# Designing a minibinder against sporulation protein YabP

The target is sporulation protein YabP, from Bacillaceae.

Target sequence: MNNVDMKQEHTVSMAGRKTVELTGVQQVERFDSSEFLLQTVMGKLKVRGSGLKMKHFDTVNKKAAIEGRISSFLYVDSSAGKSFFKRSK

Starting binder sequence: DKPGEVIFPLPIKFEDGINIPILISRADDDEANIYLFVLKDGESEPYEYPGKVSISEARKVAKEYAEKVKAEQ

In silico complex, binder last:
Amino acid sequence: MNNVDMKQEHTVSMAGRKTVELTGVQQVERFDSSEFLLQTVMGKLKVRGSGLKMKHFDTVNKKAAIEGRISSFLYVDSSAGKSFFKRSK
Amino acid sequence: DKPGEVIFPLPIKFEDGINIPILISRADDDEANIYLFVLKDGESEPYEYPGKVSISEARKVAKEYAEKVKAEQ
């Protein structure tokens, strides 16, 4: 009956540009040592760096942890605001 | 066509309720790498399946490997 996800919020906790812990991670779309592309409840997230690896991944609690040297952290907004470039005025 | 693309992002659930997250990522046009994230003493630890597997076999191989890794705990 009660079908509520335990963690719907997306949070980001970064330490020293070395470790980032994420919640609200729905899927991992792509990852390698230089880039992670994640689907989150707040949109698609691109994390770039060097020596990146997935330290932790939990599909039940929708968590992920990335370790390495982090250089950029970017949300790729979904269609409504960006992909059509016309915010329409 | 991108290396690192996750092909089958669904977790594998075992009948005893234990859930081992699995990522199957593309290595090339025909083959994939398999990664498991197994809880060990309360910490998630990544395990890489040695070698590449064909994409058509990857889910079966991943499940079998997860069962072996689970049994070694």
């Amino acid at each position: 009956m009660n079908n509520v996800d335990m963690k719907q919020e997306h949070t980001v906790s970064m330490a020293g540009r070395k470790t980032v812990e994420l919640t609200g991670v729905q899927q991992v779309e792509r990852f390698d040592s230089s880039e992670f592309l994640l689907q989150t409840v707040m949109g698609k997230l691109k994390v770039r760096g060097s020596g990146l690896k997935m330290k932790h991944f939990d599909t039940v609690n929708k968590k992920a942890a990335i370790e390495g040297r982090i250089s950029s952290f970017l949300y790729v907004d979904s269609s409504a605001g960006k992909s059509f470039f016309k915010r329409s005025k | 066509d991108k290396p690192g693309e996750v092909i089958f992002p669904l977790p594998i659930k075992f009948e005893d309720g234990i859930n081992i997250p699995i990522l199957i990522s593309r290595a090339d046009d025909d083959e994939a790498n398999i990664y498991l994230f197994v809880l060990k003493d309360g910490e998630s630890e990544p395990y890489e399946y040695p070698g590449k597997v064909s994409i058509s076999e990857a889910r079966k191989v991943a499940k079998e490997y997860a069962e072996k890794v689970k049994a070694e705990q």

All structures and effects on binding described here are computed predictions, not measurements.

## Candidate 1: N19G and L23V

Both changes lie in the binder's second strand, where N19 only grazes target V60 and L23 rests against target V28, F31 and F57. Predicted affinity falls, and the starting design stays. No reliable binding pose emerges. Shortening L23 may loosen a hydrophobic contact and glycine may weaken the strand, but the two effects cannot be separated.

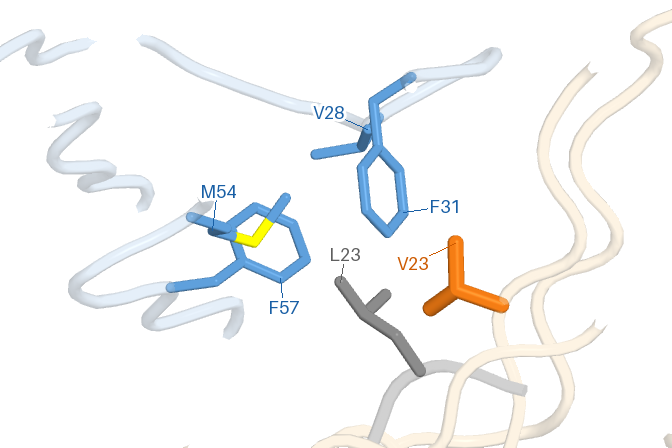
L23V beside target V28, F31, M54 and F57, with the old side chain gray, the new one orange and target residues blue. Throughout, dashed lines are the polar contacts of just the one model drawn; the description keeps to bonds found in a majority of the models.

## Candidate 2: L39N

Binder L39, in the third strand, makes no lasting contact with the target. With asparagine here, predicted affinity rises sharply, making this the best design so far. N39 hydrogen-bonds to the backbone of target F57 and lies against D58, while binder S44 shifts its hydrogen bond from target H56 to the F57 backbone. A small amide probably suits these exposed backbone groups, which a leucine side chain cannot satisfy.

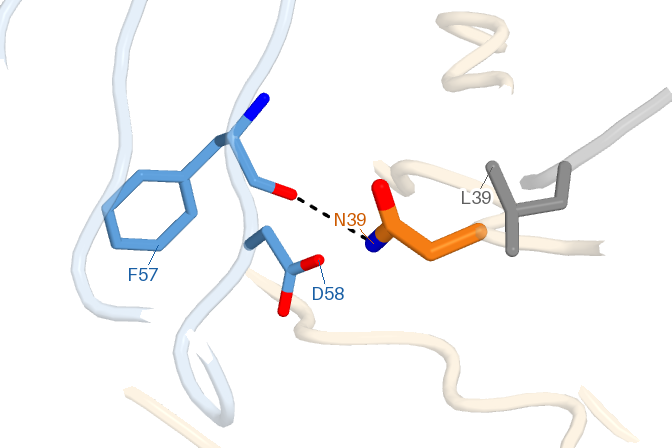
L39N with target F57 and D58.

## Candidate 3: P46S

In the binder's fourth strand, P46 just brushes target M54 and K55. Serine decreases predicted affinity and is dropped. It touches the same residues just as lightly, but binder S44 loses its bond to target F57, and binder K13 its contact with target V60. Proline's rigidity may help position its neighbours.

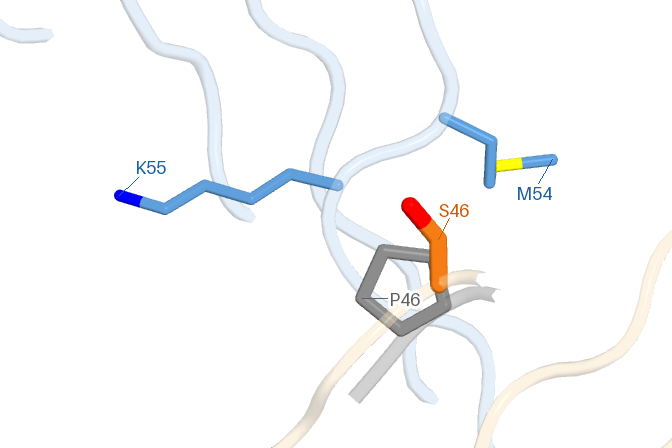
P46S near target M54 and K55.

## Candidate 4: P21L

Binder P21 sits in the second strand, against target F57 and T59. Predicted affinity falls steeply with leucine, so proline stays. L21 touches the same two residues, so the contacts alone do not explain the loss. There may be too little room for the larger side chain.

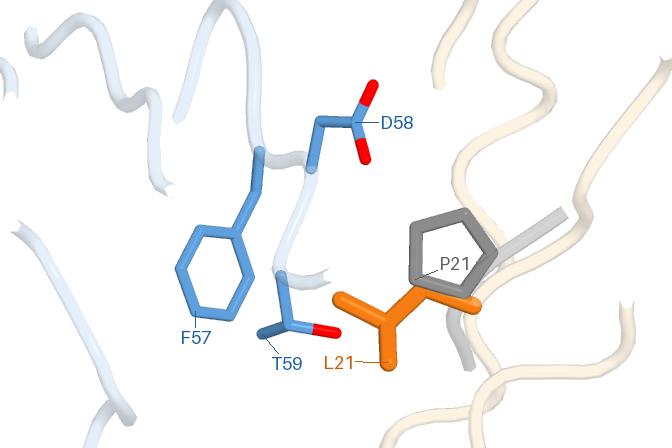
P21L with target F57, D58 and T59.

## Candidate 5: S44G

From the fourth strand, binder S44 touches target H56 and hydrogen-bonds to the F57 backbone. Removing its side chain decreases predicted affinity. G44 bonds through its backbone to target K55, and binder N39 leaves target F57 and D58 for the K55 backbone. Serine, which is retained, probably holds the more favorable arrangement in place.

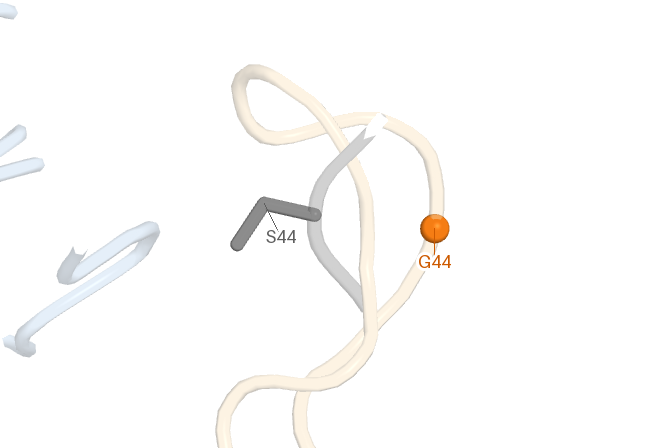
S44G, with the old binder laid onto the new pose.

## Candidate 6: P9Q and F37W

Binder P9, in the first strand, has no stable target partner, while F37, in the third, lies against target M54, H56 and F57. Predicted affinity increases, and both changes join L39N in the best design so far. Q9 touches target Q27 and hydrogen-bonds to the V28 backbone. W37 keeps phenylalanine's contacts and adds a hydrogen bond to the backbone of target M54. Either new bond could account for the gain.

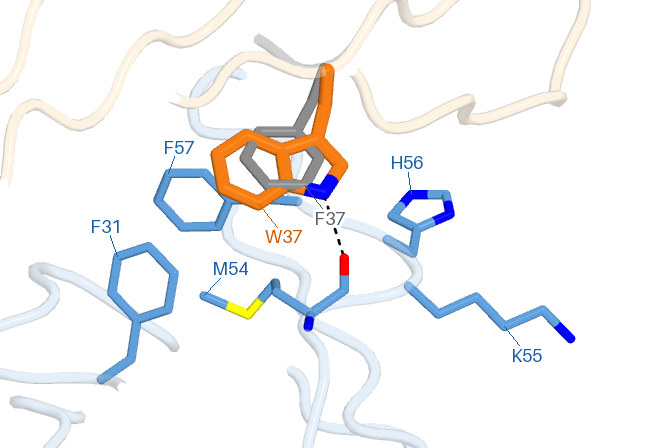
F37W among target F31, M54, K55, H56 and F57.

## Candidate 7: L23E and W37V

Binder L23 meets target V28, F31 and F57, and binder W37 covers target M54, H56 and F57. Changing both brings a large fall in predicted affinity, and the pair is discarded. The binder cannot be placed with confidence. Glutamate would bury a charge among nonpolar groups, and valine lacks tryptophan's broad ring and hydrogen-bond donor, so either could be responsible.

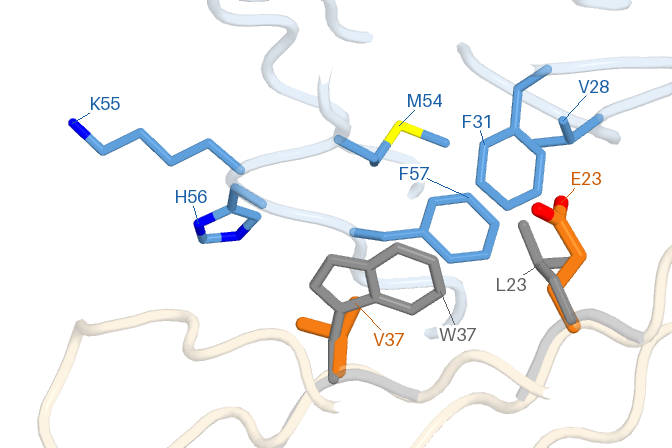
W37V and L23E laid onto the earlier design's pose, with target V28, F31, M54, K55, H56 and F57.

## Candidate 8: K52P

K52 lies in a binder loop and has no consistent target contact. Predicted affinity decreases greatly with proline, so lysine stays. There is no trustworthy pose whose contacts could explain this. Proline restricts the backbone and may distort a loop that the fold depends on.

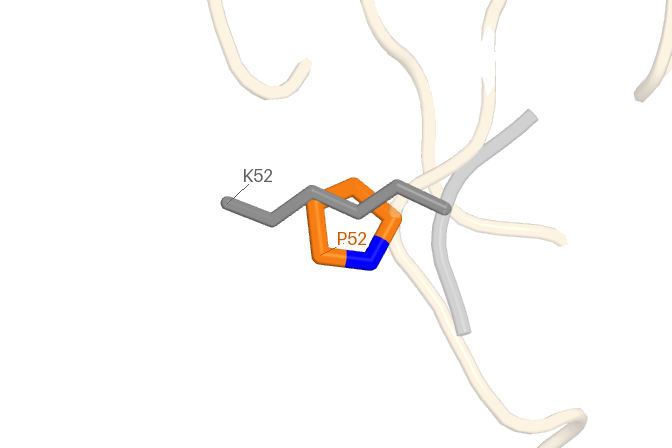
K52P laid onto the earlier design's pose.

## Candidate 9: G4I

G4, in the binder's opening loop, forms a backbone-to-backbone hydrogen bond with target F31. Predicted affinity falls with isoleucine, and glycine is kept. I4 preserves that bond, touches target F31 and D32, and adds a backbone bond to D32. However, binder P3 trades its hydrogen bond to target R30 for a simple contact. The added contacts may come at the cost of a loop shape that glycine adopts more easily.

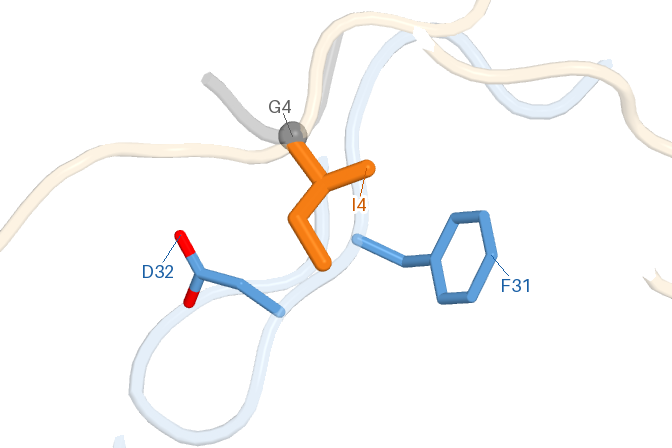
G4I with target F31 and D32.

## Candidate 10: L23F and N39Y

Binder L23 contacts target V28, F31 and F57, while binder N39 bonds to the target's F57 backbone and touches D58. With aromatic rings at both positions, predicted affinity falls sharply, and neither change is carried forward. The pose is uncertain. Either ring might crowd the interface, and tyrosine is unlikely to reproduce asparagine's short-reach hydrogen bond.

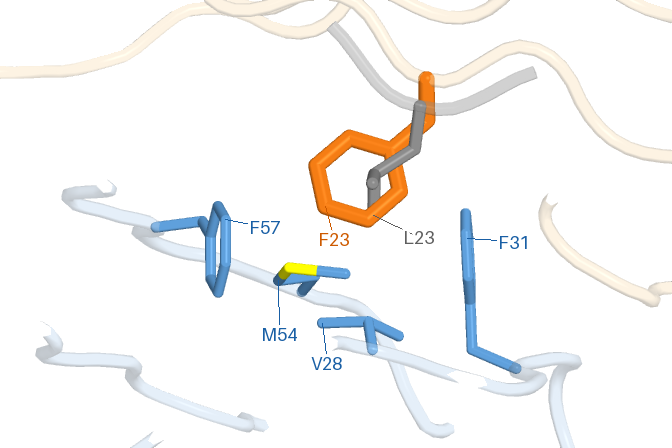
L23F with target V28, F31, M54 and F57.

## Candidate 11: N19E and K63E

Binder N19 now rests on target V60, whereas K63, in the binder's helix, makes no lasting target contact. The pair greatly decreases predicted affinity and is set aside. E19 still touches V60 and bonds to target T59, but sits near the negatively charged target D58, which binder N39 no longer touches. Charge repulsion is a plausible cause, although E63, still without a target contact, could act through the fold.

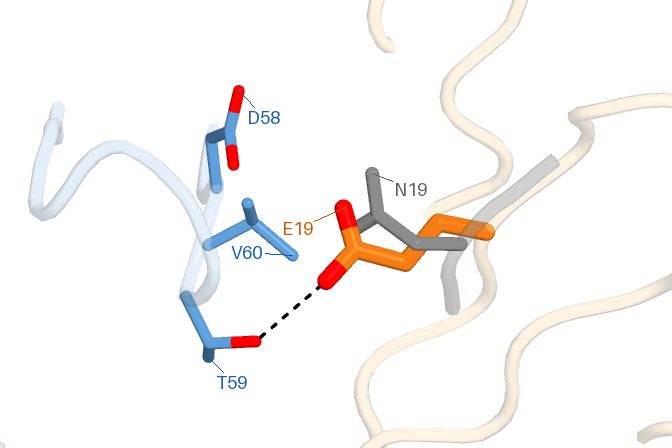
N19E with target D58, T59 and V60.

## Candidate 12: P3I and N19K

In the opening loop, the backbone of binder P3 hydrogen-bonds to target R30, while binder N19 touches target V60. Predicted affinity decreases, leaving the best design so far as it is. I3 and K19 preserve those interactions, so the contacts do not reveal which change is costly or why.

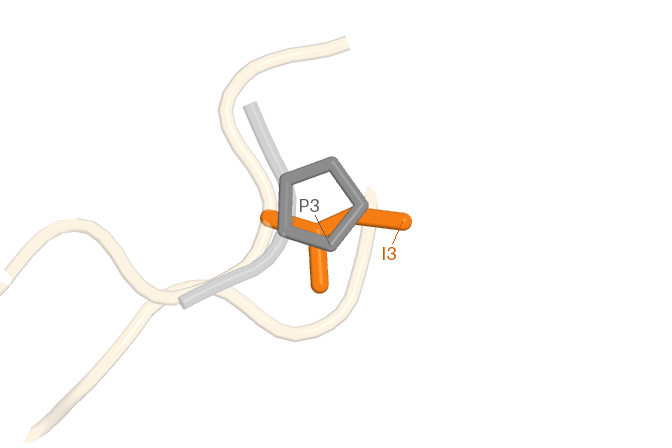
The binder's P3I change in close-up.

## Candidate 13: Y35E

Binder Y35, in the third strand, leans on target F31. Glutamate causes a steep fall in predicted affinity and is rejected. No dependable pose is found. A charged carboxylate is probably a poor substitute for an aromatic ring against phenylalanine.

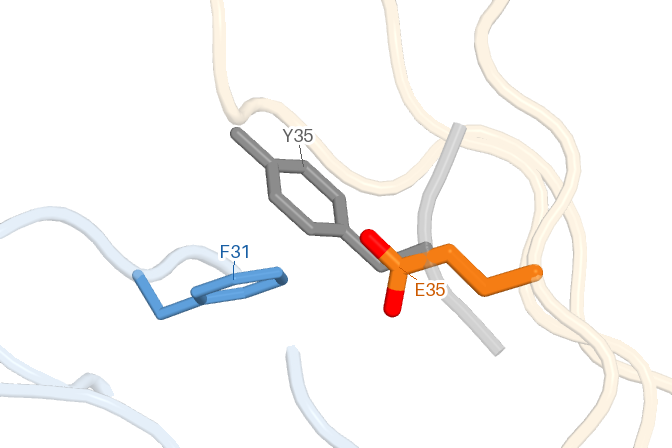
Y35E beside target F31.

## Candidate 14: S44Y

Tyrosine replaces binder S44, which touches target H56 and bonds to the F57 backbone. Predicted affinity decreases sharply, so serine remains. Y44 contacts target H56 and D58 and hydrogen-bonds to D58, but neither it nor binder N39 bonds to the F57 backbone. Glycine loses the same bonds, which suggests that this site needs a small polar side chain.

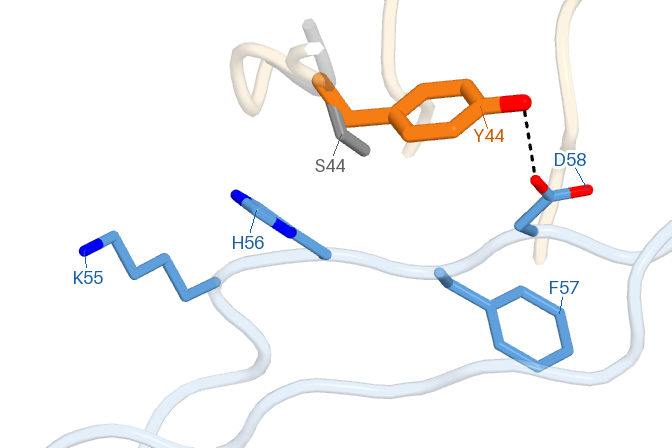
S44Y with target K55, H56, F57 and D58.

## Candidate 15: L23V

Here valine alone replaces binder L23, the partner of target V28, F31 and F57. Predicted affinity falls, and leucine is retained. V23 reaches the same residues, but being one carbon smaller, it probably fills the space between them less well.

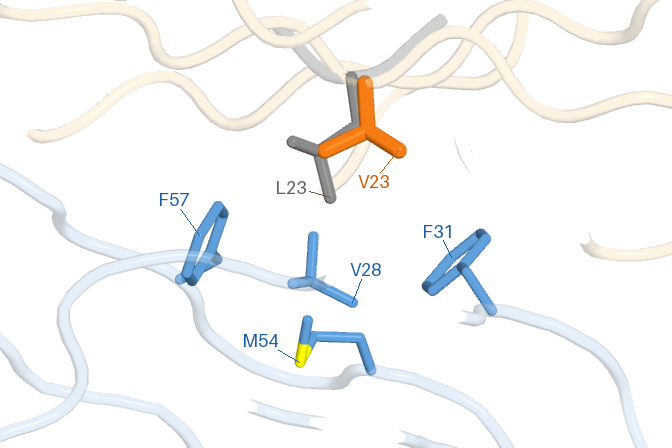
L23V with target V28, F31, M54 and F57.

## Candidate 16: L23I

Binder L23, facing target V28, F31 and F57, now becomes its isomer isoleucine. Predicted affinity is essentially unchanged, and the best design so far keeps leucine. I23 has the same partners. Since isoleucine branches at the same carbon as valine, hydrophobic volume seems to matter more here than branching.

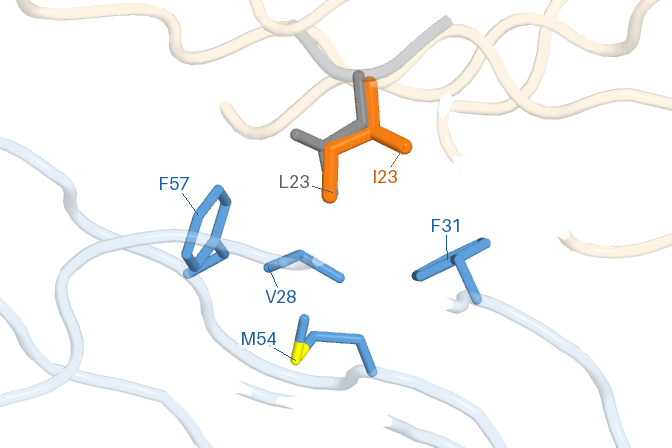
L23I with target V28, F31, M54 and F57.

## Candidate 17: K13W

K13, in the binder's first strand, lies against target V60. With tryptophan, predicted affinity decreases, so the change is dropped. W13 still touches V60, while binder Q9 loses contact with target Q27. The bulky ring gains no new partner and may shift the strand.

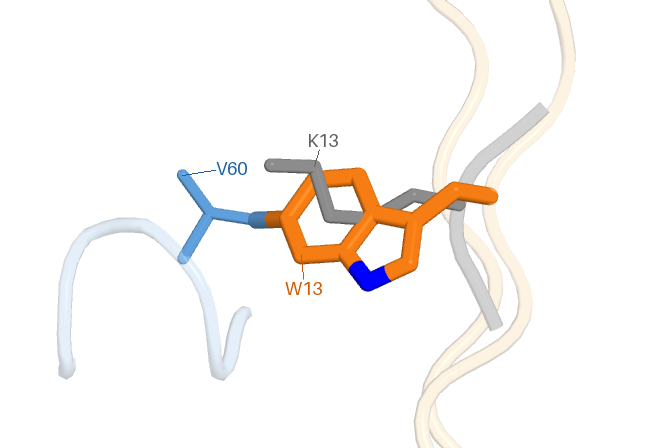
K13W beside target V60.

## Candidate 18: P21A

Alanine replaces binder P21, which contacts target F57 and T59. Predicted affinity rises, and the change is kept. A21 touches only F57, but binder Q9 now reaches target F57 and T59, and binder N19 hydrogen-bonds to target D58. Given the large loss with leucine, a small side chain probably lets the neighbours approach more closely.

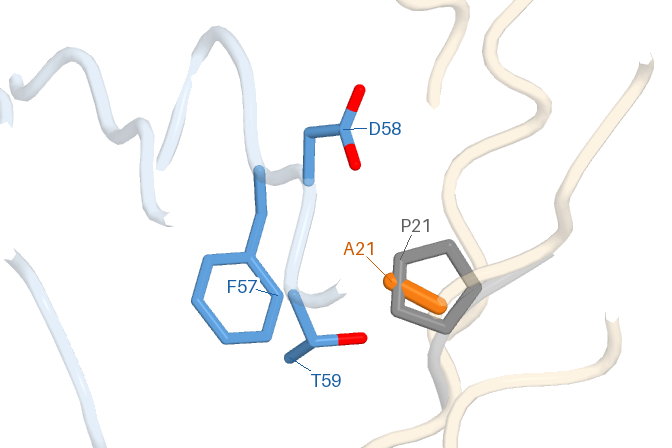
P21A with target F57, D58 and T59.

## The final design: P9Q, P21A, F37W and L39N

Candidate 18 is the best design overall. Its predicted affinity is far above that of the starting design, and its interface is modelled with confidence.

Final binder sequence: DKPGEVIFQLPIKFEDGINIAILISRADDDEANIYLWVNKDGESEPYEYPGKVSISEARKVAKEYAEKVKAEQ

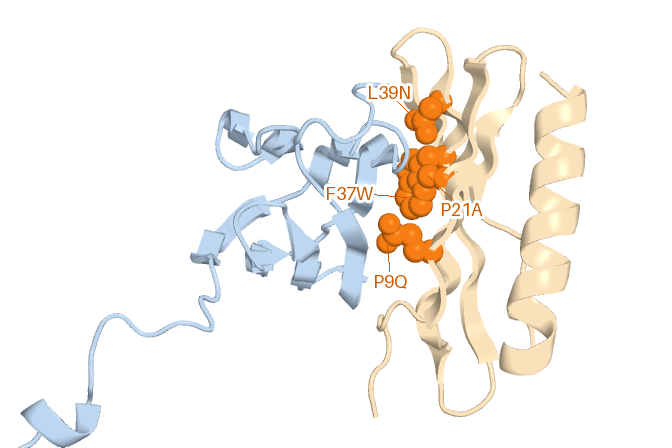
The whole final complex, with the target pale blue, the binder pale orange and side chains that differ from the start as orange spheres.

## What YabP wants from a binder

The predictions favor a hydrophobic centre over target V28, F31, M54 and F57. On the binder, this means leucine or isoleucine at 23, a small residue such as alanine at 21, and aromatic rings at 35 and 37.

Around that centre, they favor hydrogen bonds to the target's backbone. The short polar side chains of binder N39 and S44, both bonding to target F57, have the clearest support. Binder Q9 and W37, whose benefit is seen only as a pair, add bonds to target Q26, V28 and M54. Binder G4 and V6 pair backbone to backbone with target F31 and E29, while binder K13 and N19 cover target V60.

The predictions disfavor bulky replacements at binder positions 4, 13, 21 and 44, glycine at 44, serine at 46, proline at 52 and glutamate at 35. Negative charge at 23, or at 19 near target D58, also looks unfavorable, though that evidence comes from paired changes. Extra contacts do not appear to pay when they displace the existing backbone hydrogen bonds.